Tuning a minibinder against a bacterial DUF3368 protein

An arginine sits on a lysine-rich helix of our target, a bacterial DUF3368 domain-containing protein, offering a charged tip for hydrogen bonds and a long stem for packing. Nearby lie a loop with accessible backbone, several leucines, and another helix that mixes charged and greasy side chains.

The target sequence: MPDMISNTSCMIILDNINRLDILQKLYQTIHLTEEVAQEFGKPLANWMTVNVVEDKNYLRLLNASVDLGEASTIALAVQMPGDHVMILDDLKARKLAKQLDLKYTGLLGILLKAKQQNVIASVSDILAQFRQVNFRFSEKLEAEVLKLAGEL

The starting binder, a helical miniprotein of 89 residues: SEALDRIESVVAQMELYYLYDYNLPESLDAKAAELGRQAVALLRRIGLTDEEAEELAQRLVPYFFYDPDIDEADFEAIMERIRRAAAAN

Every structure and binding change here is computed rather than measured, reflecting how a structure prediction model rates each variant's interface. Each step makes one mutation in the best binder so far, the incumbent.

Step 1 is Glu15Asp, in the binder's first helix, where the glutamate rests against target Leu141. Predicted binding holds steady versus the incumbent, so Glu15 stays. The aspartate keeps that contact and adds a salt bridge to target Arg94, but hydrogen bonds are lost elsewhere, perhaps cancelling the gain.

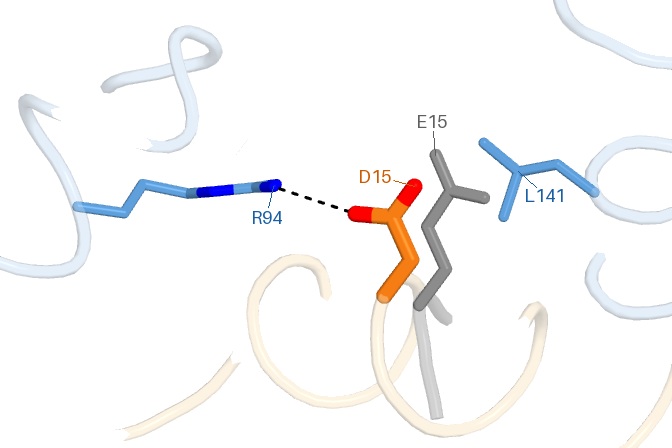
Glu15Asp beside target Arg94 and Leu141, with the old side chain gray, the new one orange and target residues blue. These views use one predicted model apiece and draw its polar contacts as dashes; the text goes by what most predictions agree on, which may be fewer bonds.

Step 2, Ala12Ile, enlarges a first-helix residue that lies against target Lys140. Of the two designs, the better predicted binder is the incumbent. The variant cannot be placed confidently on the target, possibly because a branched side chain needs more room than this spot offers.

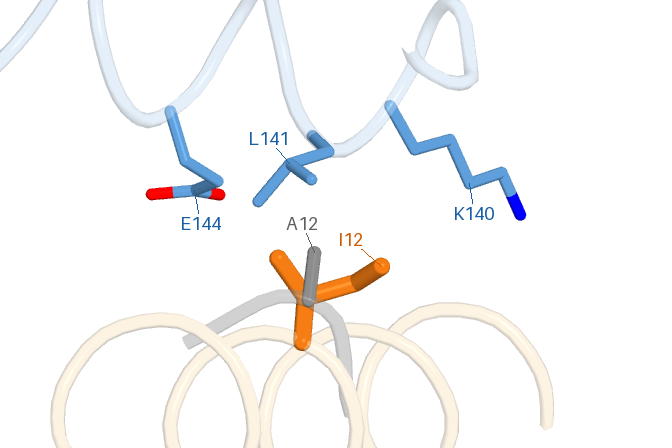
Ala12Ile with target Lys140, Leu141 and Glu144.

Step 3 examines Pro68Ile, in a binder loop where the proline leans on target Lys95. Modelled binding is essentially unaffected, and the proline stays. Isoleucine only grazes the lysine, while binder Tyr18 gains a hydrogen bond to the backbone of target Leu91, which may compensate.

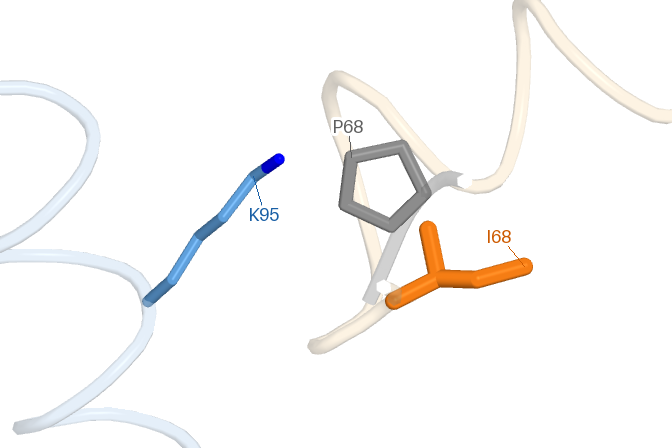
Pro68Ile next to target Lys95.

Step 4, Ala12Trp, puts the largest side chain in place of the alanine touching target Lys140. Predicted binding deteriorates versus the incumbent. Again no reliable arrangement emerges. With two differently shaped replacements faring worse, the likely lesson is that the helix approaches too closely here for bulk.

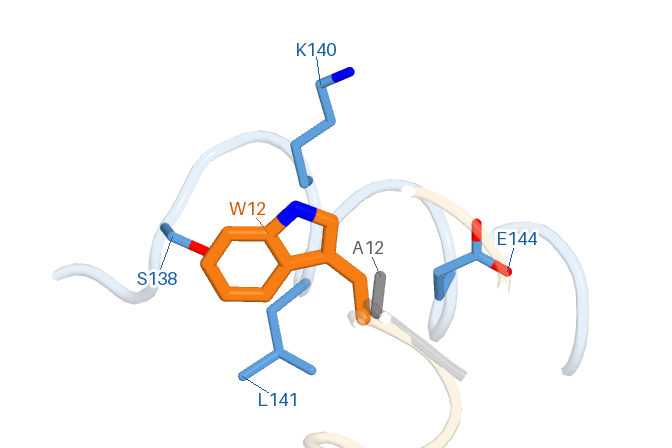
Ala12Trp with target Ser138, Lys140, Leu141 and Glu144.

Step 5 is Asp21Ile, removing a first-helix charge that sits against target Tyr104. Neither design is the clearly better predicted binder, so Asp21 remains. The isoleucine meets target Gly109 instead, apparently an even trade.

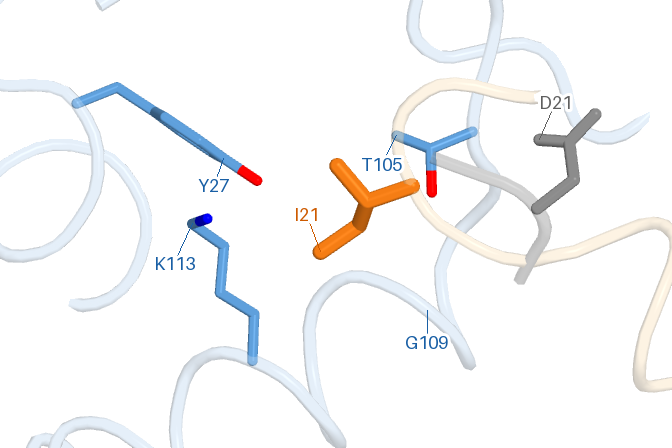
Asp21Ile, with the old binder overlaid on the new pose, near target Tyr27, Thr105, Gly109 and Lys113.

Step 6 looks at Gln13Arg, where the first-helix glutamine contacts target Glu144. Computed binding is about the same, and the mutation is dropped. Arginine forms a salt bridge with that glutamate, but binder Ser9 loses its hydrogen bond to it.

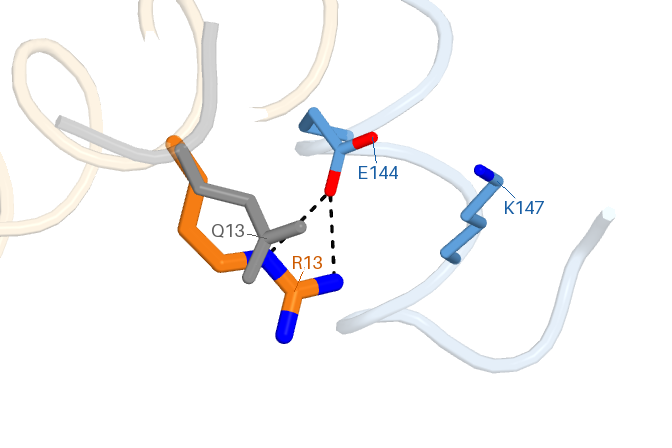
Gln13Arg with target Glu144 and Lys147.

Step 7 is Leu19Gln. This first-helix leucine nestles against target Arg94 and Leu108, and its backbone hydrogen-bonds to target Arg94 and Gly106. Predicted binding improves, making the variant the new incumbent. Glutamine keeps the packing and the Gly106 bond, while its backbone now bonds to target Thr105 instead of Arg94. Among other shifts, binder Asp29 gains a salt bridge to target Lys98. A side chain long enough to pack, yet polar at its tip, probably suits a spot bordered by loop backbone.

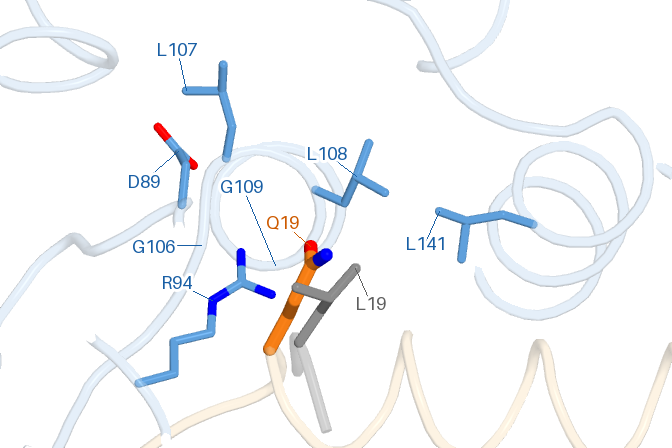
Leu19Gln among target Asp89, Arg94, Gly106, Leu107 and Leu108.

Step 8 tries Glu15Asp on the new background, where the glutamate still touches target Leu141. Neither design comes out ahead in the prediction, so Glu15 stays. Aspartate holds the same contact, this time without a salt bridge, suggesting that either acid's length will do.

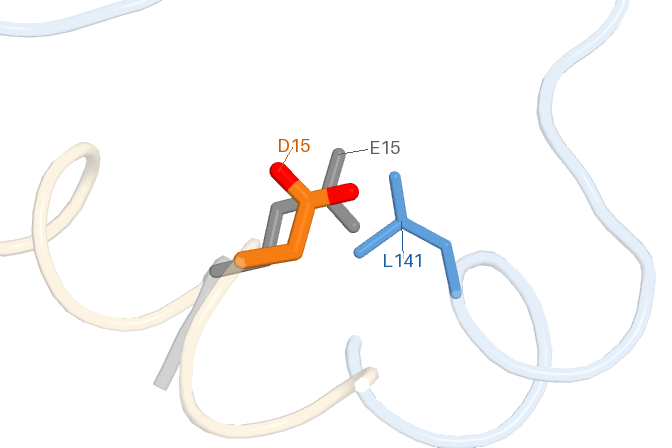
Glu15Asp beside target Leu141.

Step 9 examines Tyr18Ser. The first-helix tyrosine lies across target Leu91, Arg94 and Tyr104 and hydrogen-bonds to the backbone of target Arg94 and Lys95. Predicted binding is greatly enhanced, and the mutation is carried forward. Serine gives up the ring's packing and bonds to Arg94 through both its hydroxyl and its backbone. Meanwhile binder Gln19 bonds to the backbone of target Leu108, and binder Tyr20 and Pro68 reach target Leu148 and Leu96, respectively. For all its contacts, the ring may have kept the surrounding surfaces from settling together.

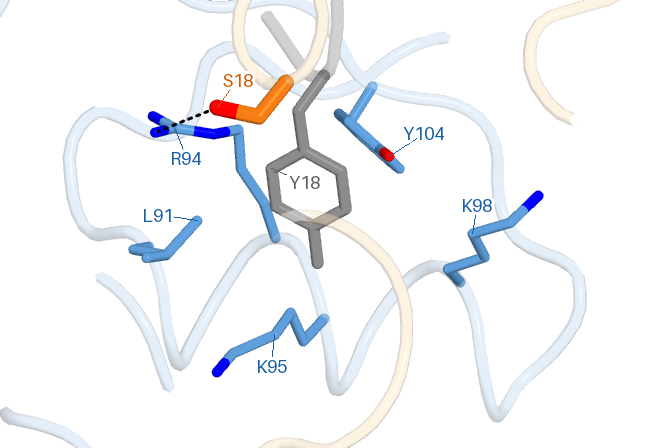
Tyr18Ser with target Leu91, Arg94, Lys95, Lys98 and Tyr104.

Step 10, Ser9Thr, adds a methyl group to a first-helix residue that just brushes target Lys140 and Glu144. Modelled binding holds steady, and the serine stays. Threonine makes equally faint contact, so this position probably contributes little.

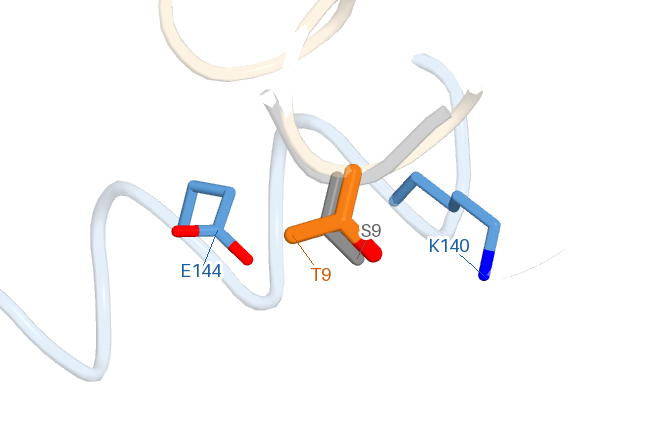
Ser9Thr near target Lys140 and Glu144.

Step 11, Glu15Phe, swaps the acid against target Leu141 for an aromatic ring. Of the two, the incumbent is by far the better predicted binder. Phenylalanine still touches the leucine, but binder Ser18 loses its backbone bond to target Arg94, and binder Pro68 leaves target Lys92 and Leu96. A ring beside a leucine looks sensible locally, yet it seems to shift the binder in a way neither acid does.

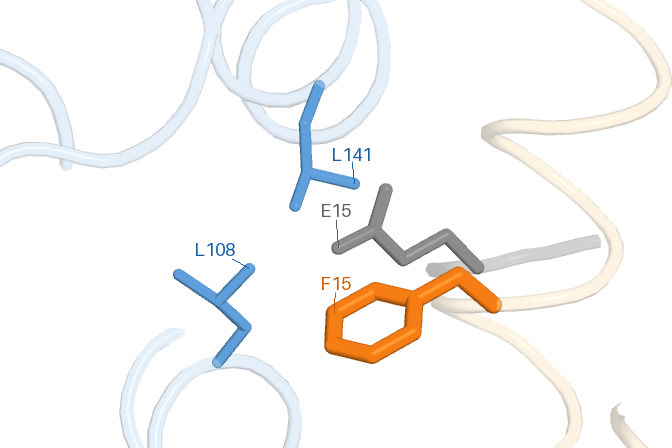
Glu15Phe with target Leu108 and Leu141.

Step 12 considers Glu8Arg, reversing a first-helix charge that rests on target Lys140. Predicted binding is largely unaffected, so Glu8 stays. Arginine lies against the lysine too, which suggests that charge matters little here.

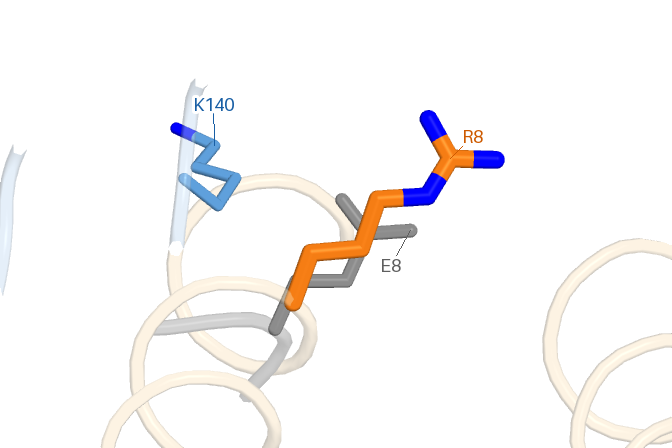
Glu8Arg beside target Lys140.

Step 13 is Tyr20Leu, where the first-helix tyrosine spans target Leu112 and Leu148. Computed binding improves, and the variant becomes the incumbent. Leucine keeps only the Leu112 contact, but the backbones of binder Ser18 and Tyr22 gain hydrogen bonds to target Tyr104. The smaller hydrophobic side chain plausibly satisfies the greasy patch while letting its neighbors fit the target's loop.

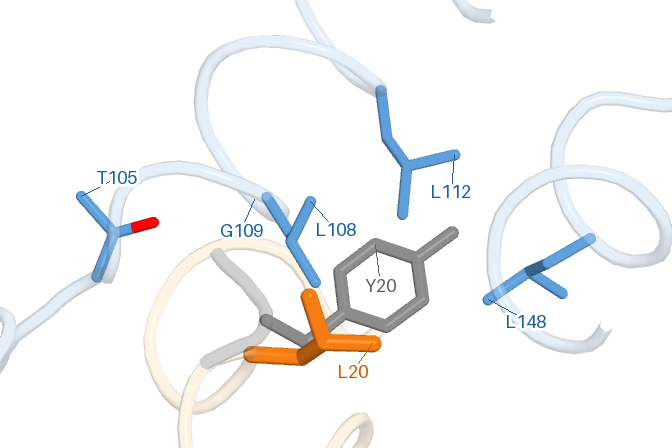
Tyr20Leu with target Thr105, Leu108, Gly109, Leu112 and Leu148.

Step 14, Asp21Gln, lengthens and neutralizes the residue against target Tyr104. Neither design is predicted to bind clearly better, and Asp21 stays. Glutamine keeps the contact and bonds to the backbone of target Leu102 and Tyr104, but binder Ser18 loses its own bond to Tyr104, perhaps evening things out.

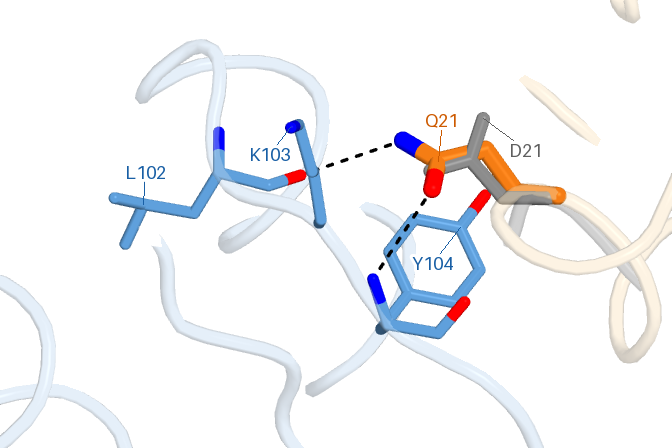
Asp21Gln with target Leu102, Lys103 and Tyr104.

Step 15 revisits Gln13Arg, with the glutamine still against target Glu144. Modelled binding is about unchanged, so the incumbent stands. The salt bridge forms again, now with no contact lost. Such pairs often earn little near a protein's surface, where water competes for both charges, and that could explain both attempts.

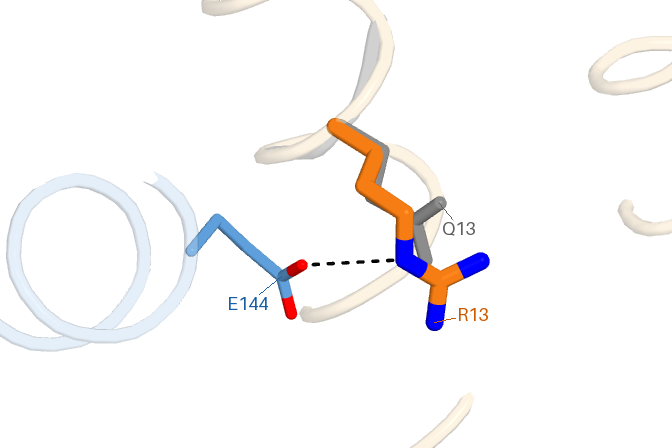
Gln13Arg beside target Glu144.

Step 16, Leu20Lys, places a charge where the leucine meets target Leu112. Predicted binding deteriorates, and the leucine stays. Lysine moves over to target Leu148, and binder Ser18, Asp21 and Tyr22 all lose interactions with target Tyr104. A long, charged side chain probably fits poorly among these leucines.

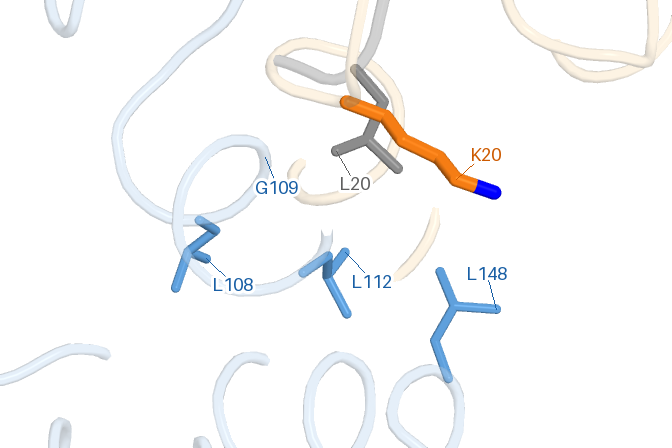
Leu20Lys with target Leu108, Gly109, Leu112 and Leu148.

The best design overall is Tyr18Ser + Leu19Gln + Tyr20Leu. It is predicted to bind far better than the start, and its interface is modelled with confidence.

Its sequence: SEALDRIESVVAQMELYSQLDYNLPESLDAKAAELGRQAVALLRRIGLTDEEAEELAQRLVPYFFYDPDIDEADFEAIMERIRRAAAAN

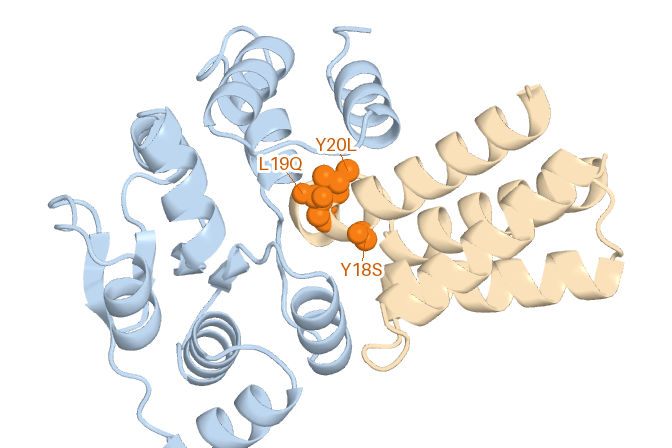
The whole final complex, with the target pale blue, the binder pale orange and the side chains of Tyr18Ser + Leu19Gln + Tyr20Leu as orange spheres.

So what does this target want? The predictions favor a first helix fitted closely to target Arg94 and the stretch from Tyr104 to Gly109. That means a small hydrogen-bonding residue at binder position 18, a glutamine at 19 that both packs and reaches the backbone of target Leu107 and Leu108, and a compact hydrophobic residue at 20 against target Leu112.

Around them, binder Leu16 covers target Leu108, Val145 and Leu148, binder Tyr22 meets target Pro2 and Val85, and binder Asp29 pairs with target Lys98, though no step tests these positions. The swaps tried at binder positions 8, 9, 13, 21 and 68 make little predicted difference, even when they add a salt bridge or hydrogen bonds. The predictions favor keeping alanine at 12 and an acid at 15, and avoiding bulk at 12, aromatic rings at 15, 18 and 20, and a positive charge at 20.